# Designing a nanobody against a bacterial SCP2 sterol-binding domain-containing protein

Target sequence: MSEVSELFDQMASRFDADEWGGTEATMEFNITGDDGGTWTAHIEDGSLRVEEGPAEEPTMSLTCSAEDFVKIANGELNGVNAFMMGKLKIDGEMSLAMKLQTLLS

Starting nanobody, numbered sequentially along the chain: QVQLQESGGGLVQAGGSLRLSCAASGNLSNIFAAGWYRQAPGKEREFVAGIDSDGDTYYADSVKGRFTISRDNAKNTVYLQMNSLKPEDTAVYYCAVYVLDPAEGNRLIEYWGQGTQVTVSS

A model of the two together, with the target as the first chain:
Amino acid sequence: MSEVSELFDQMASRFDADEWGGTEATMEFNITGDDGGTWTAHIEDGSLRVEEGPAEEPTMSLTCSAEDFVKIANGELNGVNAFMMGKLKIDGEMSLAMKLQTLLS
Amino acid sequence: QVQLQESGGGLVQAGGSLRLSCAASGNLSNIFAAGWYRQAPGKEREFVAGIDSDGDTYYADSVKGRFTISRDNAKNTVYLQMNSLKPEDTAVYYCAVYVLDPAEGNRLIEYWGQGTQVTVSS
């Protein structure tokens, strides 16, 4: 199991309904490179579920290399820095992306 | 809507310094981050330096230790102090401001200035 897939497998256990406050979202993650793939996280009714594959109409879509995604999760690469450098591409609701760290670590 | 005006570019000898300014006007609420990018002829635009709403700063490896980004919130202006300039720093420098649109769930909007030429002669 890749380090990326482990982050997605653990995402639901890190979800805190109080922190996400009734948010409804469909977040697509396009992870490039070796050990990459596409995952979709759904937040609805105070819970989160993750599935492999793309979303039809994501409220936020994120693109990042597997290496950089893991570095962001581990705190080795700052997310804002990655975004400004073009290593992290965000389309859609940026407010969702700003809260993602809590789902990764 | 946000409008950006860059200034401070020009011709300088290698080893010299310049200070770029980016004055922002318009609806300046909800700024996520601001920064400087540059584009040399025939090359893609590249990141130079950034500053976020918390005041944390970020730099491309090629400019670390030589360039400093800062801001003056009272003047709504972002600065780039460029020291120890090299001919490789020659480019058009662009100011960018990233704003969150609350009407669209804090969707990101990018605003760009027109650019200011920096030319470093040997």

All structures and binding outcomes here are computed rather than measured, and may be mistaken.

## 1. Position 104

The mutation is E to R at position 104, in the binder's CDR3, where E104 only grazes the target's E93. Does this variant outperform the parent sequence, the best design so far, at binding?

Result: No, they are predicted to perform alike. R104 makes no steady contact, and binder N106 stops packing on target S95. Reversing the charge probably matters little so far from the target.

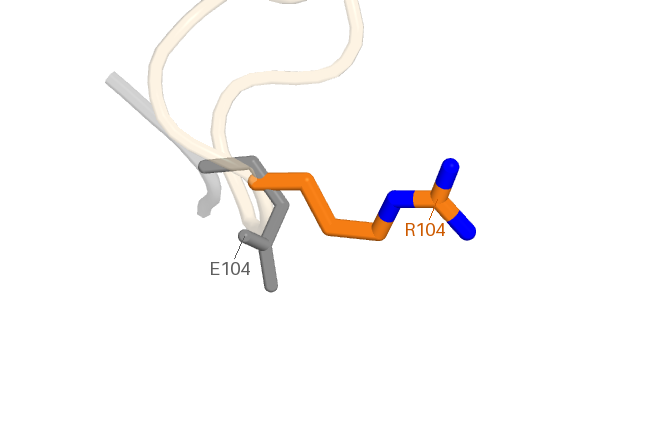
E to R at position 104, with the old side chain gray and the new one orange; target residues, blue in other close-ups, are too distant to appear. Each close-up shows one of several predicted models, with close polar atoms joined by dashes; the text counts only contacts that most of the models share.

## 2. Position 58

In CDR2, Y58 hydrogen-bonds to the target's N78 and packs against N78, V80 and N81. Y to H at position 58: keep or toss, binding-wise?

Result: Toss; predicted binding worsens. H58 still touches N78 and N81 but loses V80 and the hydrogen bond. The likely cost is that nothing replaces these contacts.

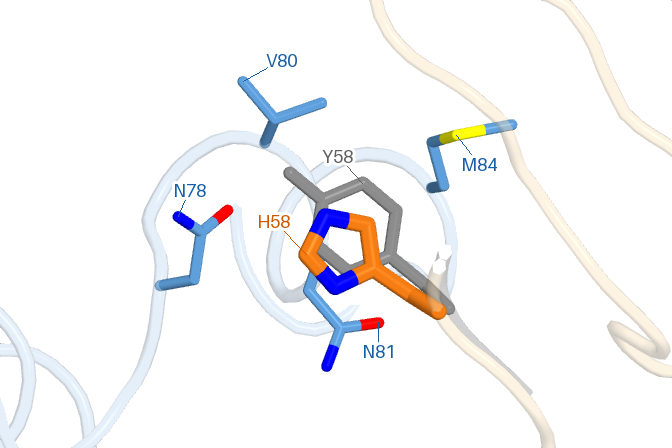
Y to H at position 58, beside target N78, V80, N81 and M84.

## 3. Positions 104, 105 and 109

CDR3 takes E to R at position 104, G to R at position 105 and I to R at position 109. E104 grazes target E93, G105's backbone hydrogen-bonds to target S95, and I109 has no steady contact. Would this variant be a stronger or weaker candidate for binding?

Result: Stronger, the prediction suggests, and it becomes the parent sequence. R105 packs against E93 and forms a salt bridge with it, while R104 and R109 make no steady contact. Pairing opposite charges is a plausible explanation, though R105 is not tested alone.

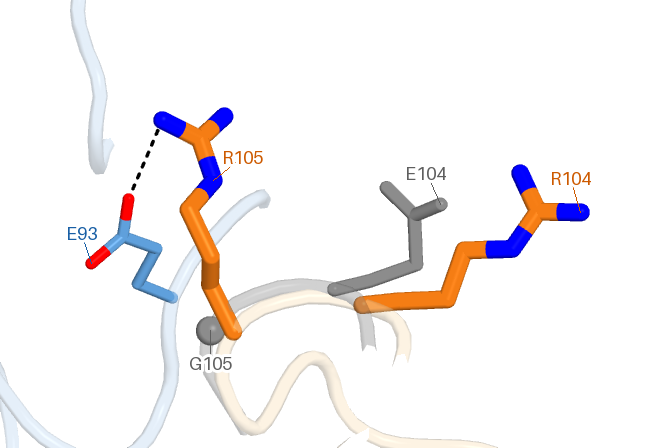
G to R at position 105 and E to R at position 104, near target E93.

## 4. Positions 98 and 105

The mutations are Y to V at position 98 and R to Y at position 105. In CDR3, Y98 rests on the target's F83 and M84, and R105 pairs with its E93. Does the variant outperform the parent sequence?

Result: No, it is predicted to bind far worse. The shorter V98 reaches only F83, and the uncharged Y105 just brushes E93. Lost nonpolar packing and the lost salt bridge could both contribute.

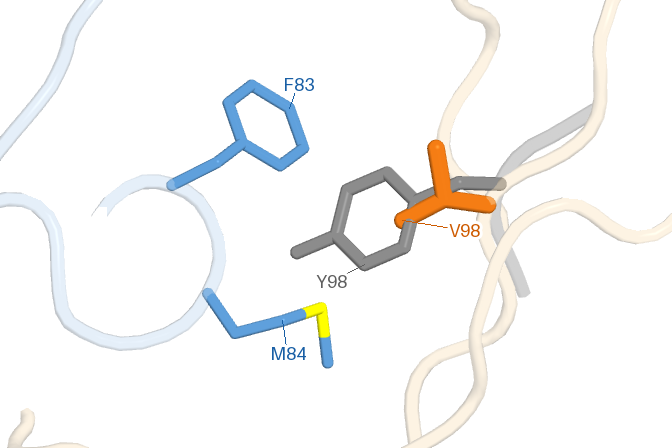
Y to V at position 98, with target F83 and M84.

## 5. Positions 58 and 105

Y58 contacts the target's N78, V80 and N81, while R105 bridges to its E93. Y to R at position 58 with R to Y at position 105: keep or toss?

Result: Toss; modelled binding worsens greatly. R58 packs on V80 and N81 and hydrogen-bonds to N81, but leaves N78. Y105 again hardly reaches E93, and binder Y98 loses target M84. Both variants with Y105 fare badly, which hints at the value of R105, but each carries another mutation.

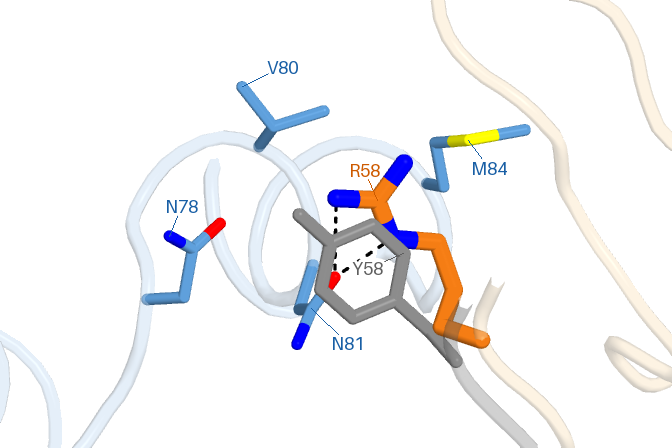
Y to R at position 58, among target N78, V80, N81 and M84.

## 6. Position 58

Y to A at position 58 removes the ring that packs on target N78, V80 and N81 and the hydroxyl that can bond to N78. Is this a stronger or weaker candidate?

Result: Weaker, by prediction. A58 touches only N81. Binder D52 picks up packing on V80, but the bond to N78 goes unreplaced, which may explain the decline.

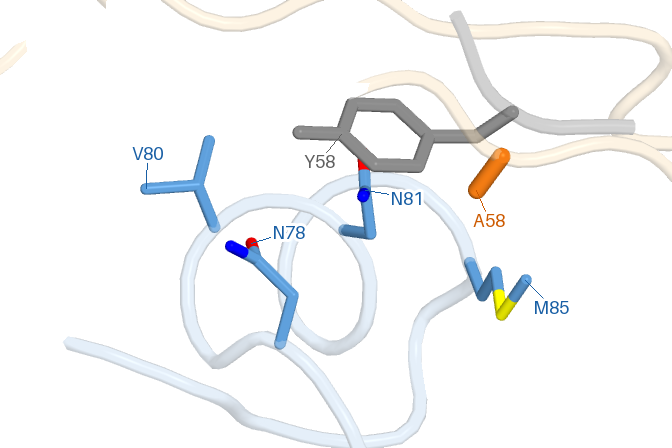
Y to A at position 58, with target N78, V80, N81 and M85.

## 7. Positions 32 and 58

This variant has F to Y at position 32 and Y to S at position 58. F32, in CDR1, sits against the target's nonpolar V80, F83, M94 and M98; Y58 contacts its N78, V80 and N81. Does the variant outperform the parent sequence?

Result: No, it underperforms badly in the prediction. Y32 keeps all those neighbors, S58 keeps only N81, and binder D52 gains V80. Besides the loss of N78, a hydroxyl in greasy surroundings may carry a cost.

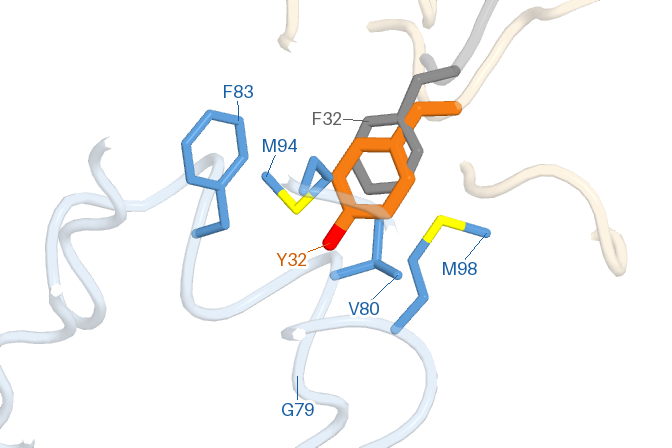
F to Y at position 32, amid target V80, F83, M94 and M98.

## 8. Position 108

L108, in CDR3, packs against the target's F83 and M94. L to A at position 108: keep or toss?

Result: Keep; predicted binding improves, making this the parent sequence. A108 touches only M94, and binder F32 and Y58 both lose target V80. The contacts do not explain the gain, although a smaller side chain might let the loop settle more comfortably.

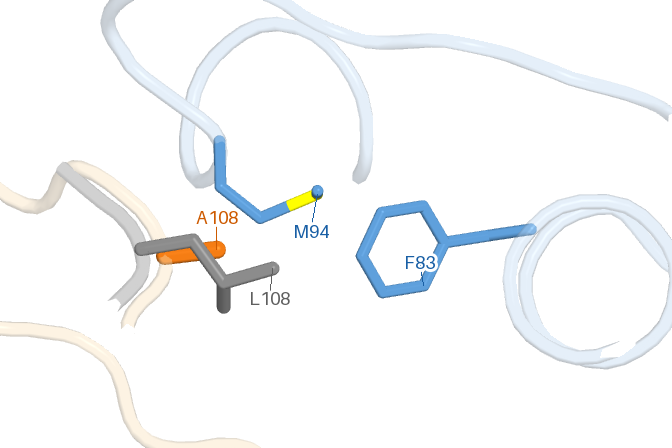
L to A at position 108, next to target F83 and M94.

## 9. Positions 32 and 58

The mutations are F to W at position 32 and Y to F at position 58. F32 now packs on target F83, M94 and M98, while Y58 touches N78 and N81 and hydrogen-bonds to N78. Would this be a stronger or weaker candidate?

Result: Far weaker, it seems from the model. W32 trades M98 for V80. F58 adds V80 too, but has no hydroxyl to bond with N78, and binder N106 loses its packing on target S95. The bulkier ring, the missing bond or both may be responsible.

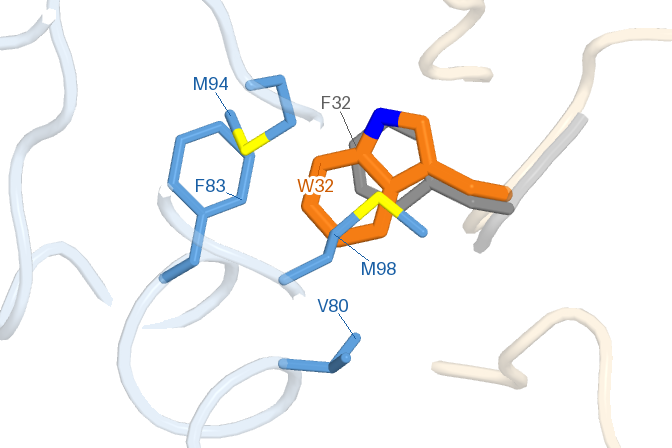
F to W at position 32, with target V80, F83, M94 and M98.

## 10. Positions 50, 58 and 108

This variant combines G to Q at position 50, Y to H at position 58 and A to Y at position 108. G50, in CDR2, skims target M84, Y58 contacts N78 and N81, and A108 touches M94. Does it outperform the parent sequence?

Result: No, it is predicted to do far worse. No reliable binding arrangement emerges, so new contacts cannot be read. Enlarging two small residues may crowd the interface, and H58 has already fared worse alone.

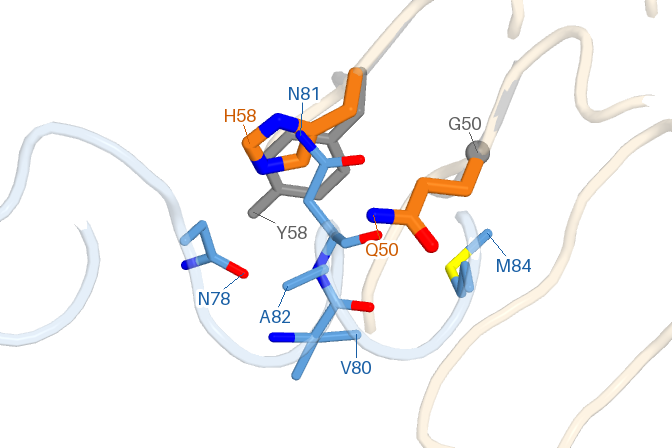
Y to H at position 58 and G to Q at position 50, laid onto the earlier design's pose near target N78, V80, N81 and M84.

## 11. Positions 31 and 58

I31, in CDR1, has no steady target contact; Y58 packs on the target's N78 and N81 and bonds to N78. I to V at position 31 with Y to A at position 58: keep or toss?

Result: Keep; computed binding improves, and this becomes the parent sequence. V31 makes no steady contact and A58 touches only N81. However, binder D52 and D56 now hydrogen-bond to N78, and F32 regains target V80.

The aspartates may take over tyrosine's role, which they do not in variant 6. This design also differs from that one by V31 and A108, so the gain cannot be assigned to A58 alone.

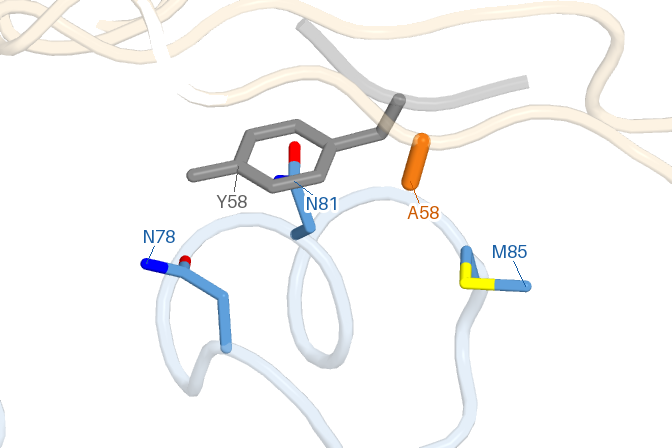
Y to A at position 58, beside target N78, N81 and M85.

## 12. Position 56

The mutation is D to N at position 56, in CDR2. D56 hydrogen-bonds to the target's N78 and makes a backbone hydrogen bond with its N81. Is the variant a stronger or weaker candidate?

Result: Neither; it is predicted to be about equivalent, and D56 stays. N56 keeps the backbone bond but merely packs against N78. That lost bond may be dispensable because binder D52 also engages N78.

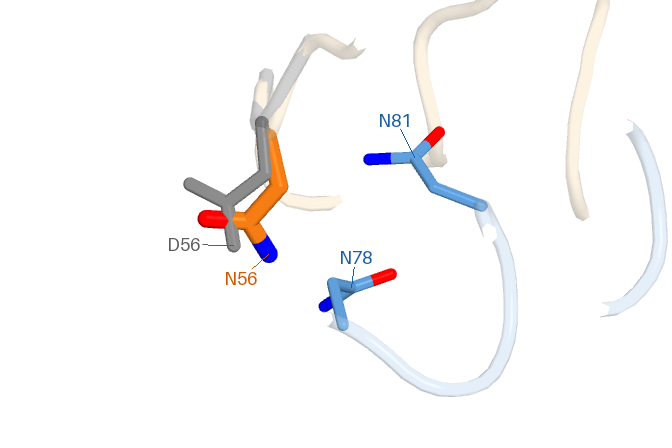
D to N at position 56, with target N78 and N81.

## 13. Position 50

G to F at position 50 places a ring where glycine lightly touches target N81 and M84. Does the variant outperform the parent sequence?

Result: No, predicted binding is far worse, and the model cannot place the binder with confidence. Glycine probably leaves room for the target's helix that a large side chain would occupy.

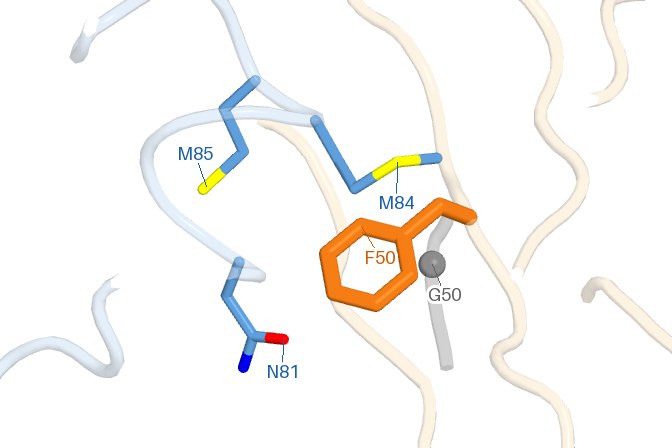
G to F at position 50, near target N81, M84 and M85.

## 14. Positions 32, 50 and 100

F32 packs on target V80, F83, M94 and M98, G50 skims N81 and M84, and L100 in CDR3 rests on M94 and M98. F to N at position 32, G to I at position 50 and L to M at position 100: keep or toss?

Result: Toss; modelled binding worsens greatly, with no dependable pose. Polar N32 seems ill suited to a nonpolar patch, and I50 may crowd the helix. The effect of M100 cannot be separated.

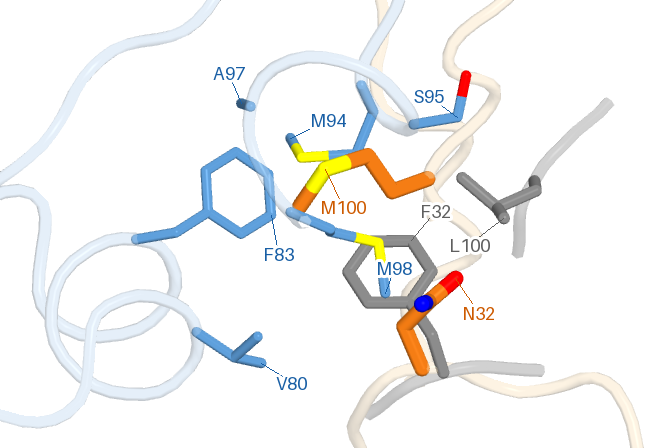
F to N at position 32 and L to M at position 100, laid onto the earlier design's pose by target V80, F83, M94 and M98.

## 15. Positions 33 and 35

CDR1 takes A to I at position 33 and G to N at position 35. A33 packs on the target's M84, which G35 only brushes. Would this be a stronger or weaker candidate?

Result: Much weaker, by prediction. I33 adds target F83, N35 bonds to M84's backbone, and binder D52 gains M84. Yet binder Y37 loses its bond to that backbone, D52 its bond to N78, and F32 its contact with V80. The added bulk seems to displace established interactions.

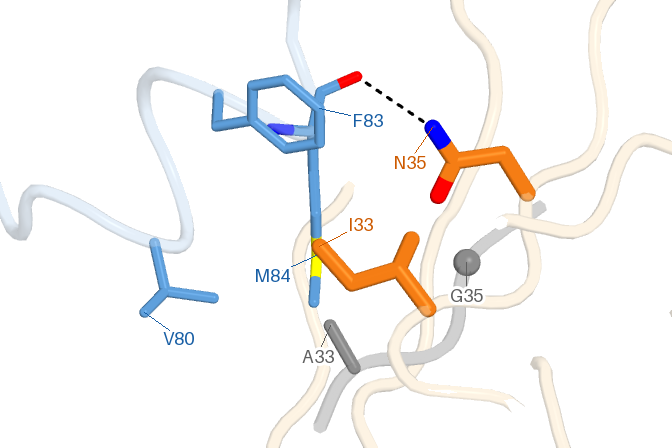
A to I at position 33 and G to N at position 35, with target V80, F83 and M84.

## 16. Positions 56, 98 and 106

The mutations are D to Q at position 56, Y to L at position 98 and N to W at position 106. D56 bonds to target N78 and N81, and Y98 packs on F83 and M84. N106, in CDR3, touches target S95 and bonds backbone to backbone with M94. Does the variant outperform the parent sequence?

Result: No, it is expected to bind far worse. L98 and W106 preserve their contacts, but Q56 loses N78. Binder F32 also loses target F83, and binder R107 its salt bridge with target D91. These losses suggest a disturbed fit without singling out one mutation.

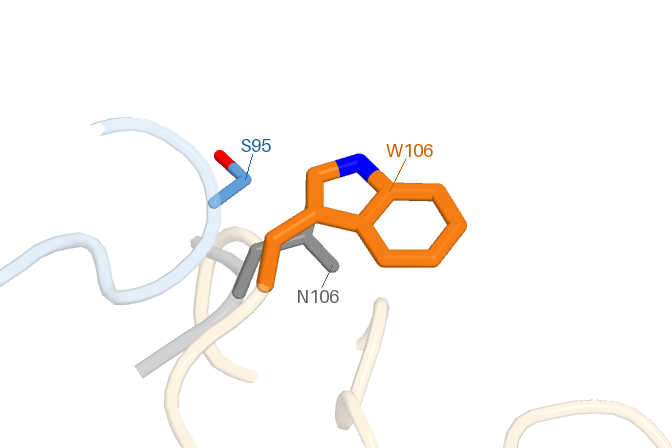
N to W at position 106, beside target S95.

## The final design

Variant 11 is the overall best, with a confidently modelled interface and far better predicted binding than the start. It carries V31, A58, R104, R105, A108 and R109.

Final sequence: QVQLQESGGGLVQAGGSLRLSCAASGNLSNVFAAGWYRQAPGKEREFVAGIDSDGDTAYADSVKGRFTISRDNAKNTVYLQMNSLKPEDTAVYYCAVYVLDPARRNRAREYWGQGTQVTVSS

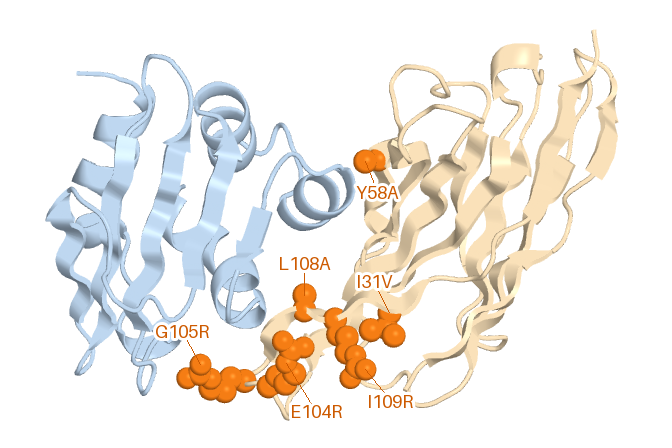
The final complex, with the target pale blue, the binder pale orange and side chains that differ from the start as orange spheres.

## What this target wants

The predictions favor nonpolar packing on the target's helical patch of V80, F83, M84, M85, M94 and M98. Binder F32, Y98, L100 and framework F47 supply it, while framework Y37 bonds to M84's backbone. Every variant replacing F32 or Y98 fares far worse, though always with other mutations.

Small residues are favored alongside these: G50 and A108 on direct evidence, A33 and G35 as a pair.

At the polar edge, the models favor a hydrogen-bond partner for target N78, either Y58 or, in the final design with A58, D52 and D56. N is tolerated at position 56. In CDR3, N106 holds target M94 through its backbone, and arginine suits the acidic rim: in the final model R107 bridges to target D91, while R105 packs on E93 without its earlier salt bridge.

The predictions argue against bulk at position 50 and against leaving N78 without a partner, and more tentatively against polar groups at position 32 or tyrosine at position 105.